# Nanobody mutations against a Bacteroidota thioesterase-like protein

The target is a fluoroacetyl-CoA-specific thioesterase-like domain-containing protein from Bacteroidota.

Target sequence: MEIGKKLIIEKLVKESDTAAYYGSGFLHVFATPAMIALMEQSAHLLAKFSLTDTQDTVGIEVNVKHTRATPLGAKVYAEAELVAIDGKKLTFKVKAFDDSGSIGEGTHIRYIINPSKYMDRLS

Starting nanobody, numbered sequentially along the chain: QVQLQESGGGLVQAGGSLRLSCAASGFTSEILQEGWYRQAPGKEREFVAAINFDDTLGYADSVKGRFTISRDNAKNTVYLQMNSLKPEDTAVYYCAADEKGSRGSKYYWGQGTQVTVSS

Every structure and every effect on binding described here is a computed prediction, not a measurement.

## The CDR2 and CDR3 contacts

What does Y59Q do in the binder's CDR2? It is predicted to weaken binding relative to the parent, the best design so far, which is replaced only when a trial improves on it. Y59 only grazes target L7 and I8, and the glutamine variant cannot be placed reliably on the target. Such light contacts do not explain the loss.

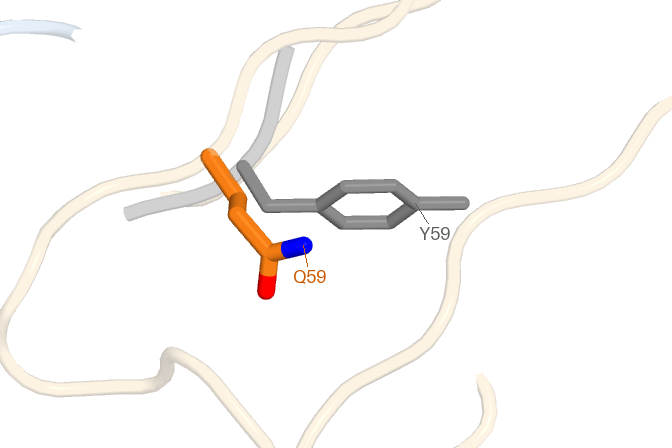
Close-up of Y59Q, with the old side chain gray and the new one orange; target residues, blue in the close-ups, are too distant to be drawn here. In every panel, a dashed line is a polar contact in that particular model; a bond that most other predictions lack is treated as absent in the text.

How does G58Y+R103L fare? The pair is predicted to weaken binding greatly. In the parent, G58 in CDR2 brushes target I8 and I9, while R103 in CDR3 hydrogen-bonds to target S116, lies against M119 and forms a salt bridge with D120. The variant has no dependable pose. Crowding by tyrosine or the loss of arginine's polar contacts could each be responsible.

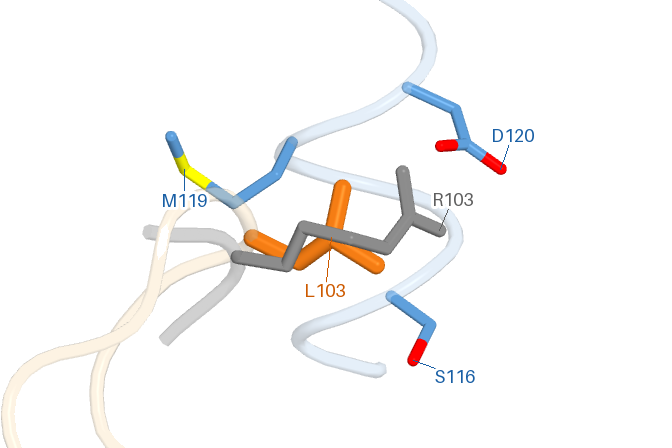
R103L with target S116, M119 and D120.

What if R103E reverses that charge? Binding is predicted to weaken, and the binder's placement becomes uncertain. Glutamate cannot replace the salt bridge to target D120 and may repel it.

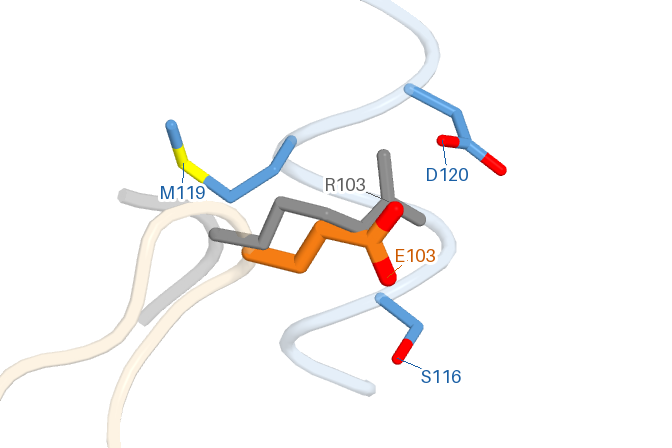
R103E beside target S116, M119 and D120.

What comes of S105E+Y107W in CDR3? Predicted binding is about unchanged, so the parent stays. Binder position 105 trades a faint contact with target D56 for packing against S116 and M119, while W107 only skims target K48, where tyrosine rested. Binder R45 gains a salt bridge to target D53, but R103 loses its bonds to target S116 and D120. The gains and losses may cancel.

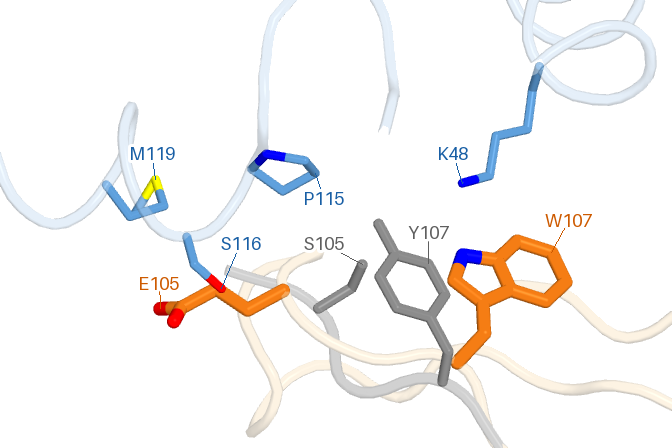
S105E+Y107W, with the old binder laid onto the new pose, near target K48, P115, S116 and M119.

How does CDR2 respond to T56K? The mutation is predicted to weaken binding sharply. T56 sits against target I9, and no trustworthy pose emerges with lysine. A long, positive side chain probably fits poorly so near target K11.

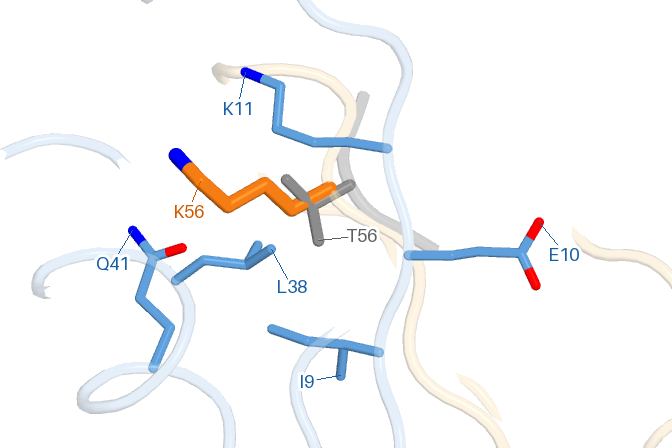
T56K with target I9, E10, K11, L38 and Q41.

What is the effect of R103D? It is predicted to weaken binding, and the pose is unresolved. Like glutamate, aspartate puts an acid where arginine paired with target D120, and it is probably too short to lie along M119.

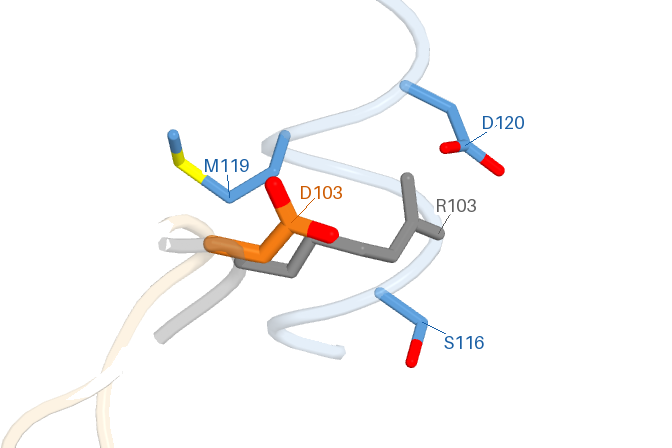
R103D near target S116, M119 and D120.

## CDR3 positions 103 and 107

What happens with Y107D? Weaker binding is predicted. The parent's ring rests on target K48, whereas the aspartate variant has no reliable placement. An acid might seem a natural partner for lysine, but target D53 and D56 are also nearby and may disfavor it.

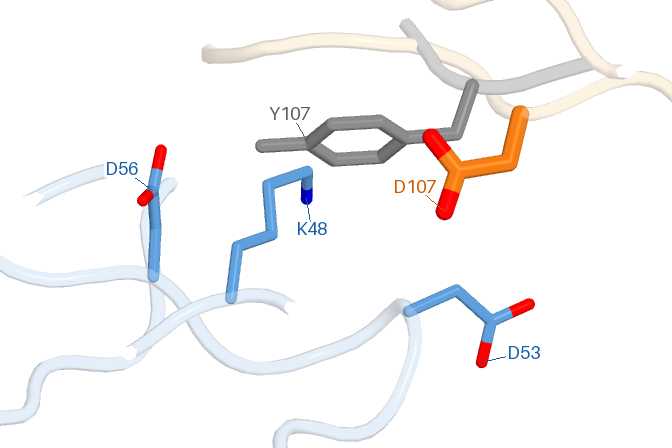
Y107D with target K48, D53 and D56.

How does R103H compare with the parent? It is predicted to weaken binding, again leaving the pose in doubt. Histidine is shorter than arginine and mostly uncharged at neutral pH, so it is probably a poor partner for target D120.

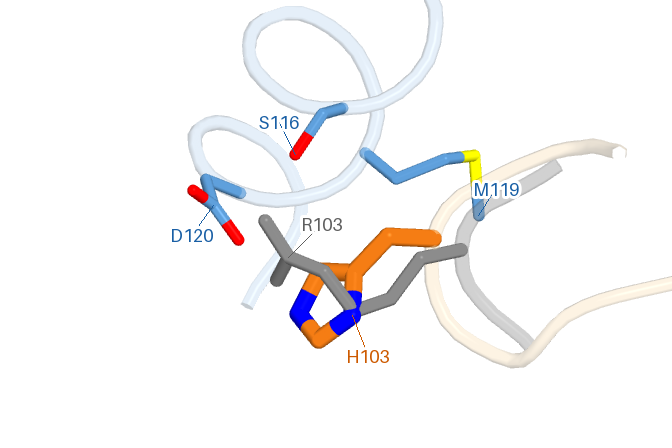
R103H with target S116, M119 and D120.

What does Y107R do? It is predicted to strengthen binding greatly and becomes part of the parent. Tyrosine's packing against target K48 gives way to light contacts with K48 and D53, and binder Y37 loses its packing against target F49. These contacts do not account for so large a gain. Attraction to the nearby target acids is one possibility, consistent with the result for aspartate.

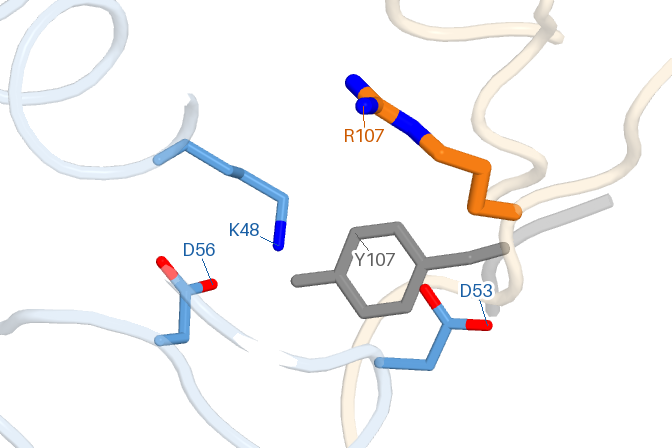
Y107R with target K48, D53 and D56.

## CDR2 near target K11 and Q41

What follows from T56R on this parent? Binding is predicted to weaken. Arginine leaves target I9, lies against K11, A37, L38 and Q41, and hydrogen-bonds to Q41, but brings its positive charge close to K11. Binder D54 loses its own bond to Q41, gains a salt bridge to target K14 and approaches the like-charged D17. Repulsion may outweigh the added packing.

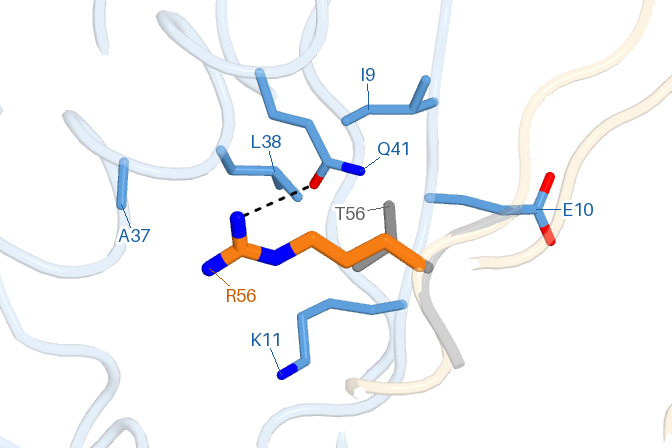
T56R among target I9, E10, K11, A37, L38 and Q41.

And D55Y, one position earlier? It is predicted to weaken binding. Binder D55 lightly touches target E10 and K14, and tyrosine keeps only the touch on E10. The ring adds no real packing and may give up a loose attraction to K14.

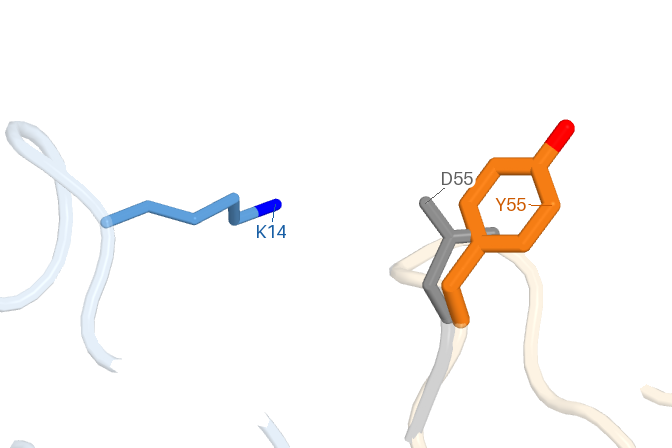
D55Y beside target K14.

How does N52D+D54E fare? The pair is predicted to strengthen binding, and both mutations are carried forward. D52 hydrogen-bonds to target Q41, which asparagine only brushed. E54 keeps the salt bridge to target K11 and the backbone hydrogen bond to K14, but lets go of Q41 and sits near the like-charged D17. Binder T56 adds packing against target K11, and binder R103 gains packing and a backbone hydrogen bond at target M119. Neither mutation is tested alone, so the credit cannot be divided.

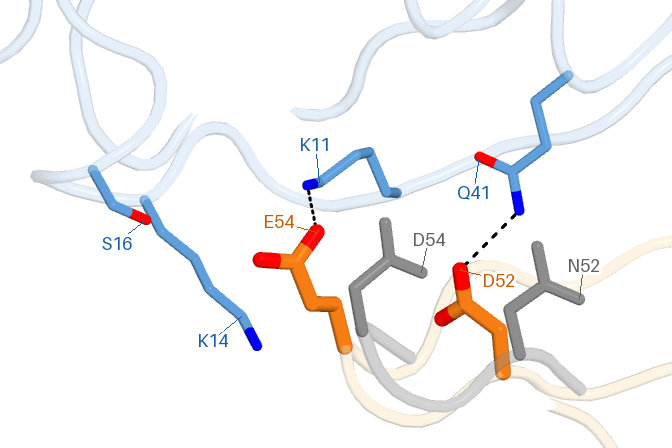
N52D+D54E with target K11, K14, S16 and Q41.

What does D55T+R103H do across the two loops? A large weakening is predicted, with no dependable pose. In the parent, D55 grazes target E10 and K11, while R103 engages M119 and D120. R103H was unfavorable alone on an earlier parent and probably contributes, but the share of D55T is unknown.

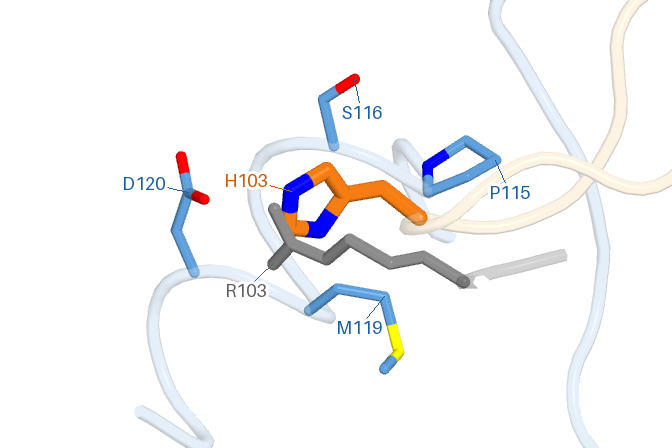
R103H near target P115, S116, M119 and D120.

How does T56R behave alongside D52 and E54? It is predicted to weaken binding severely. Threonine's packing against target I9 and K11 becomes packing against I9, L38 and Q41, with like charges again close at K11. Binder E54 gains a salt bridge to target K14, and binder R103 exchanges its M119 contacts for a hydrogen bond to the target S116 backbone. That shift in CDR3 may add to the cost of repulsion.

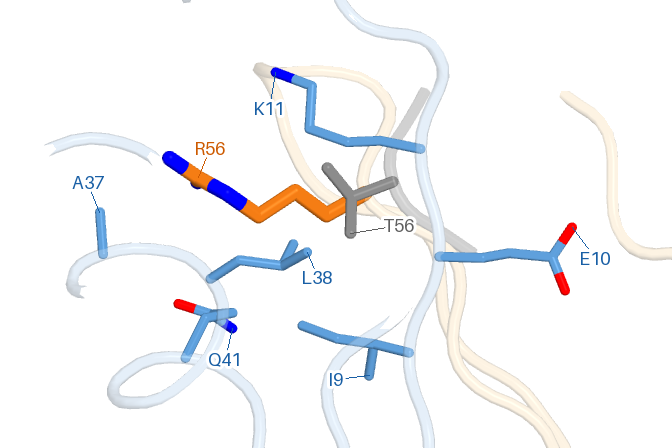
T56R with target I9, E10, K11, A37, L38 and Q41.

## Both loops against the target helices

What is the effect of G104Y in CDR3? It is predicted to strengthen binding greatly and joins the parent. Glycine makes no lasting contact, whereas tyrosine lies against target P115 and S116. Aromatic rings pack well on proline, and this added surface plausibly outweighs two lost backbone hydrogen bonds, from binder E54 to target K14 and from binder R103 to target M119.

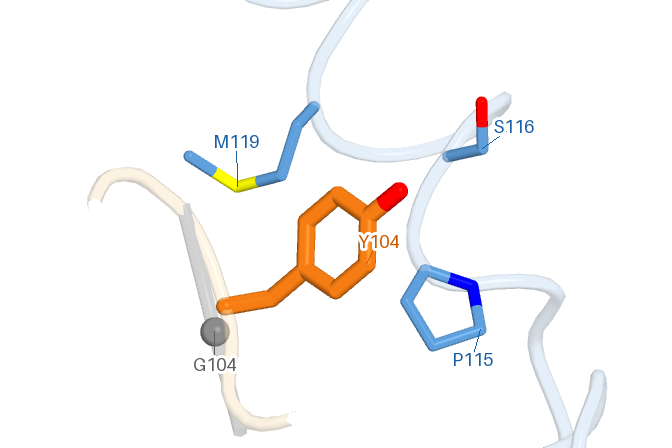
G104Y with target P115, S116 and M119.

What does T56R do with Y104 in place? It is once more predicted to weaken binding. Arginine keeps contact with target K11, reaches L38 and hydrogen-bonds to Q41, but gives up I9. Reaching more residues apparently does not make up for threonine's compact fit.

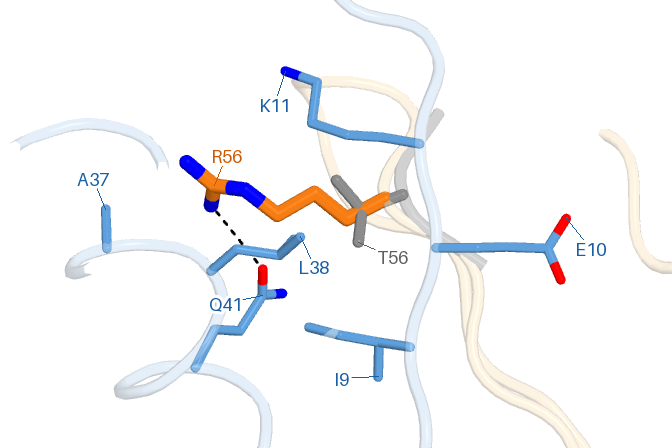
T56R beside target I9, E10, K11, A37, L38 and Q41.

What if R107Y restores the starting tyrosine? Binding is predicted to weaken. Packing against target K48 replaces arginine's light contacts with K48 and D53, and binder E54 regains its backbone hydrogen bond to target K14. The contacts alone would suggest the opposite result, so longer-range charge effects may matter.

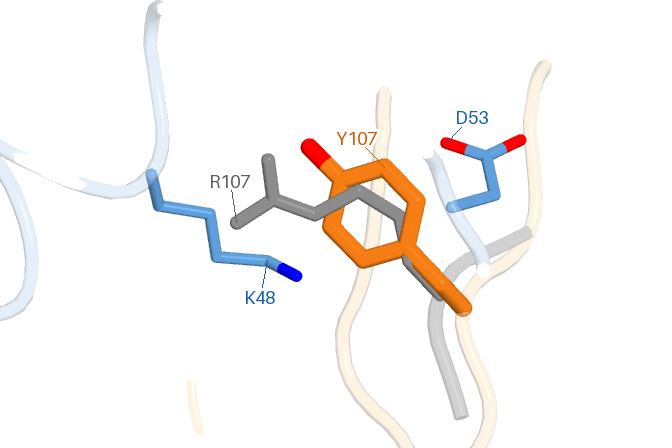
R107Y with target K48 and D53.

How does E54P+R107Y compare with the parent? It is predicted to weaken binding greatly. Proline loses the salt bridge to target K11 and only skims K14, and binder T56 also parts from K11. Y107 rests on target K48, while binder Y37 and Y104 gain packing against target F49 and M119, respectively. R107Y alone costs less, so E54P appears to add to the loss, perhaps through the missing charge or a constrained backbone.

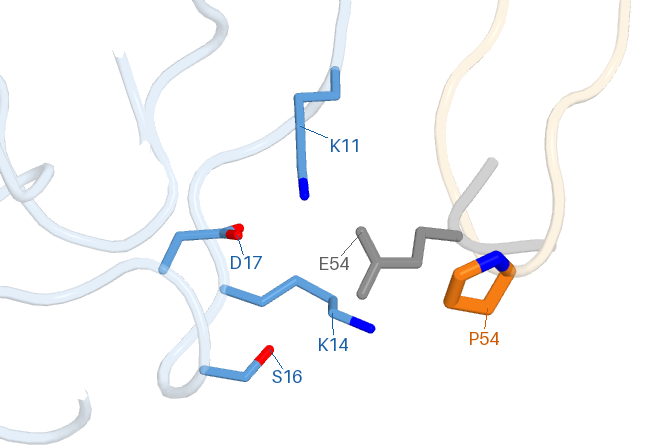
E54P with target K11, K14, S16 and D17.

## The whole interface

The best design overall carries N52D+D54E+G104Y+Y107R. It is predicted to bind far more strongly than the start, with a confidently modelled interface.

Its sequence: QVQLQESGGGLVQAGGSLRLSCAASGFTSEILQEGWYRQAPGKEREFVAAIDFEDTLGYADSVKGRFTISRDNAKNTVYLQMNSLKPEDTAVYYCAADEKGSRYSKRYWGQGTQVTVSS

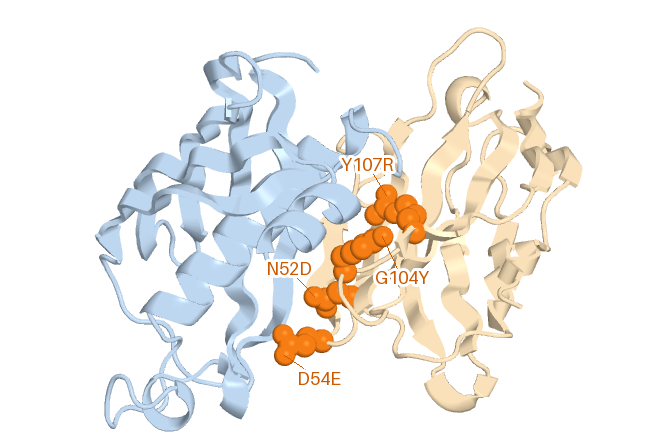
The final complex, with the target pale blue, the binder pale orange and the side chains that differ from the start as orange spheres.

In CDR2, the predictions favor the acidic pair D52 and E54, facing target Q41 and K11, with aspartate retained at 55. A compact T56 fits against target I9 and K11, next to the backbone hydrogen bond between binder L57 and target E10. In CDR3, they favor arginine at 103 for target M119 and D120, tyrosine at 104 against P115 and S116, and arginine at 107 near D53.

In the framework, binder F47 covers target L7, L45 and F49, and binder W109 hydrogen-bonds to target D53, though neither position is varied.

The predictions disfavor long, positive side chains at binder position 56, acids or histidine at 103, aspartate at 107, proline at 54, tyrosine at 55 and glutamine at 59. On this surface, a suitable charge and size appear to matter more than how many residues a side chain reaches.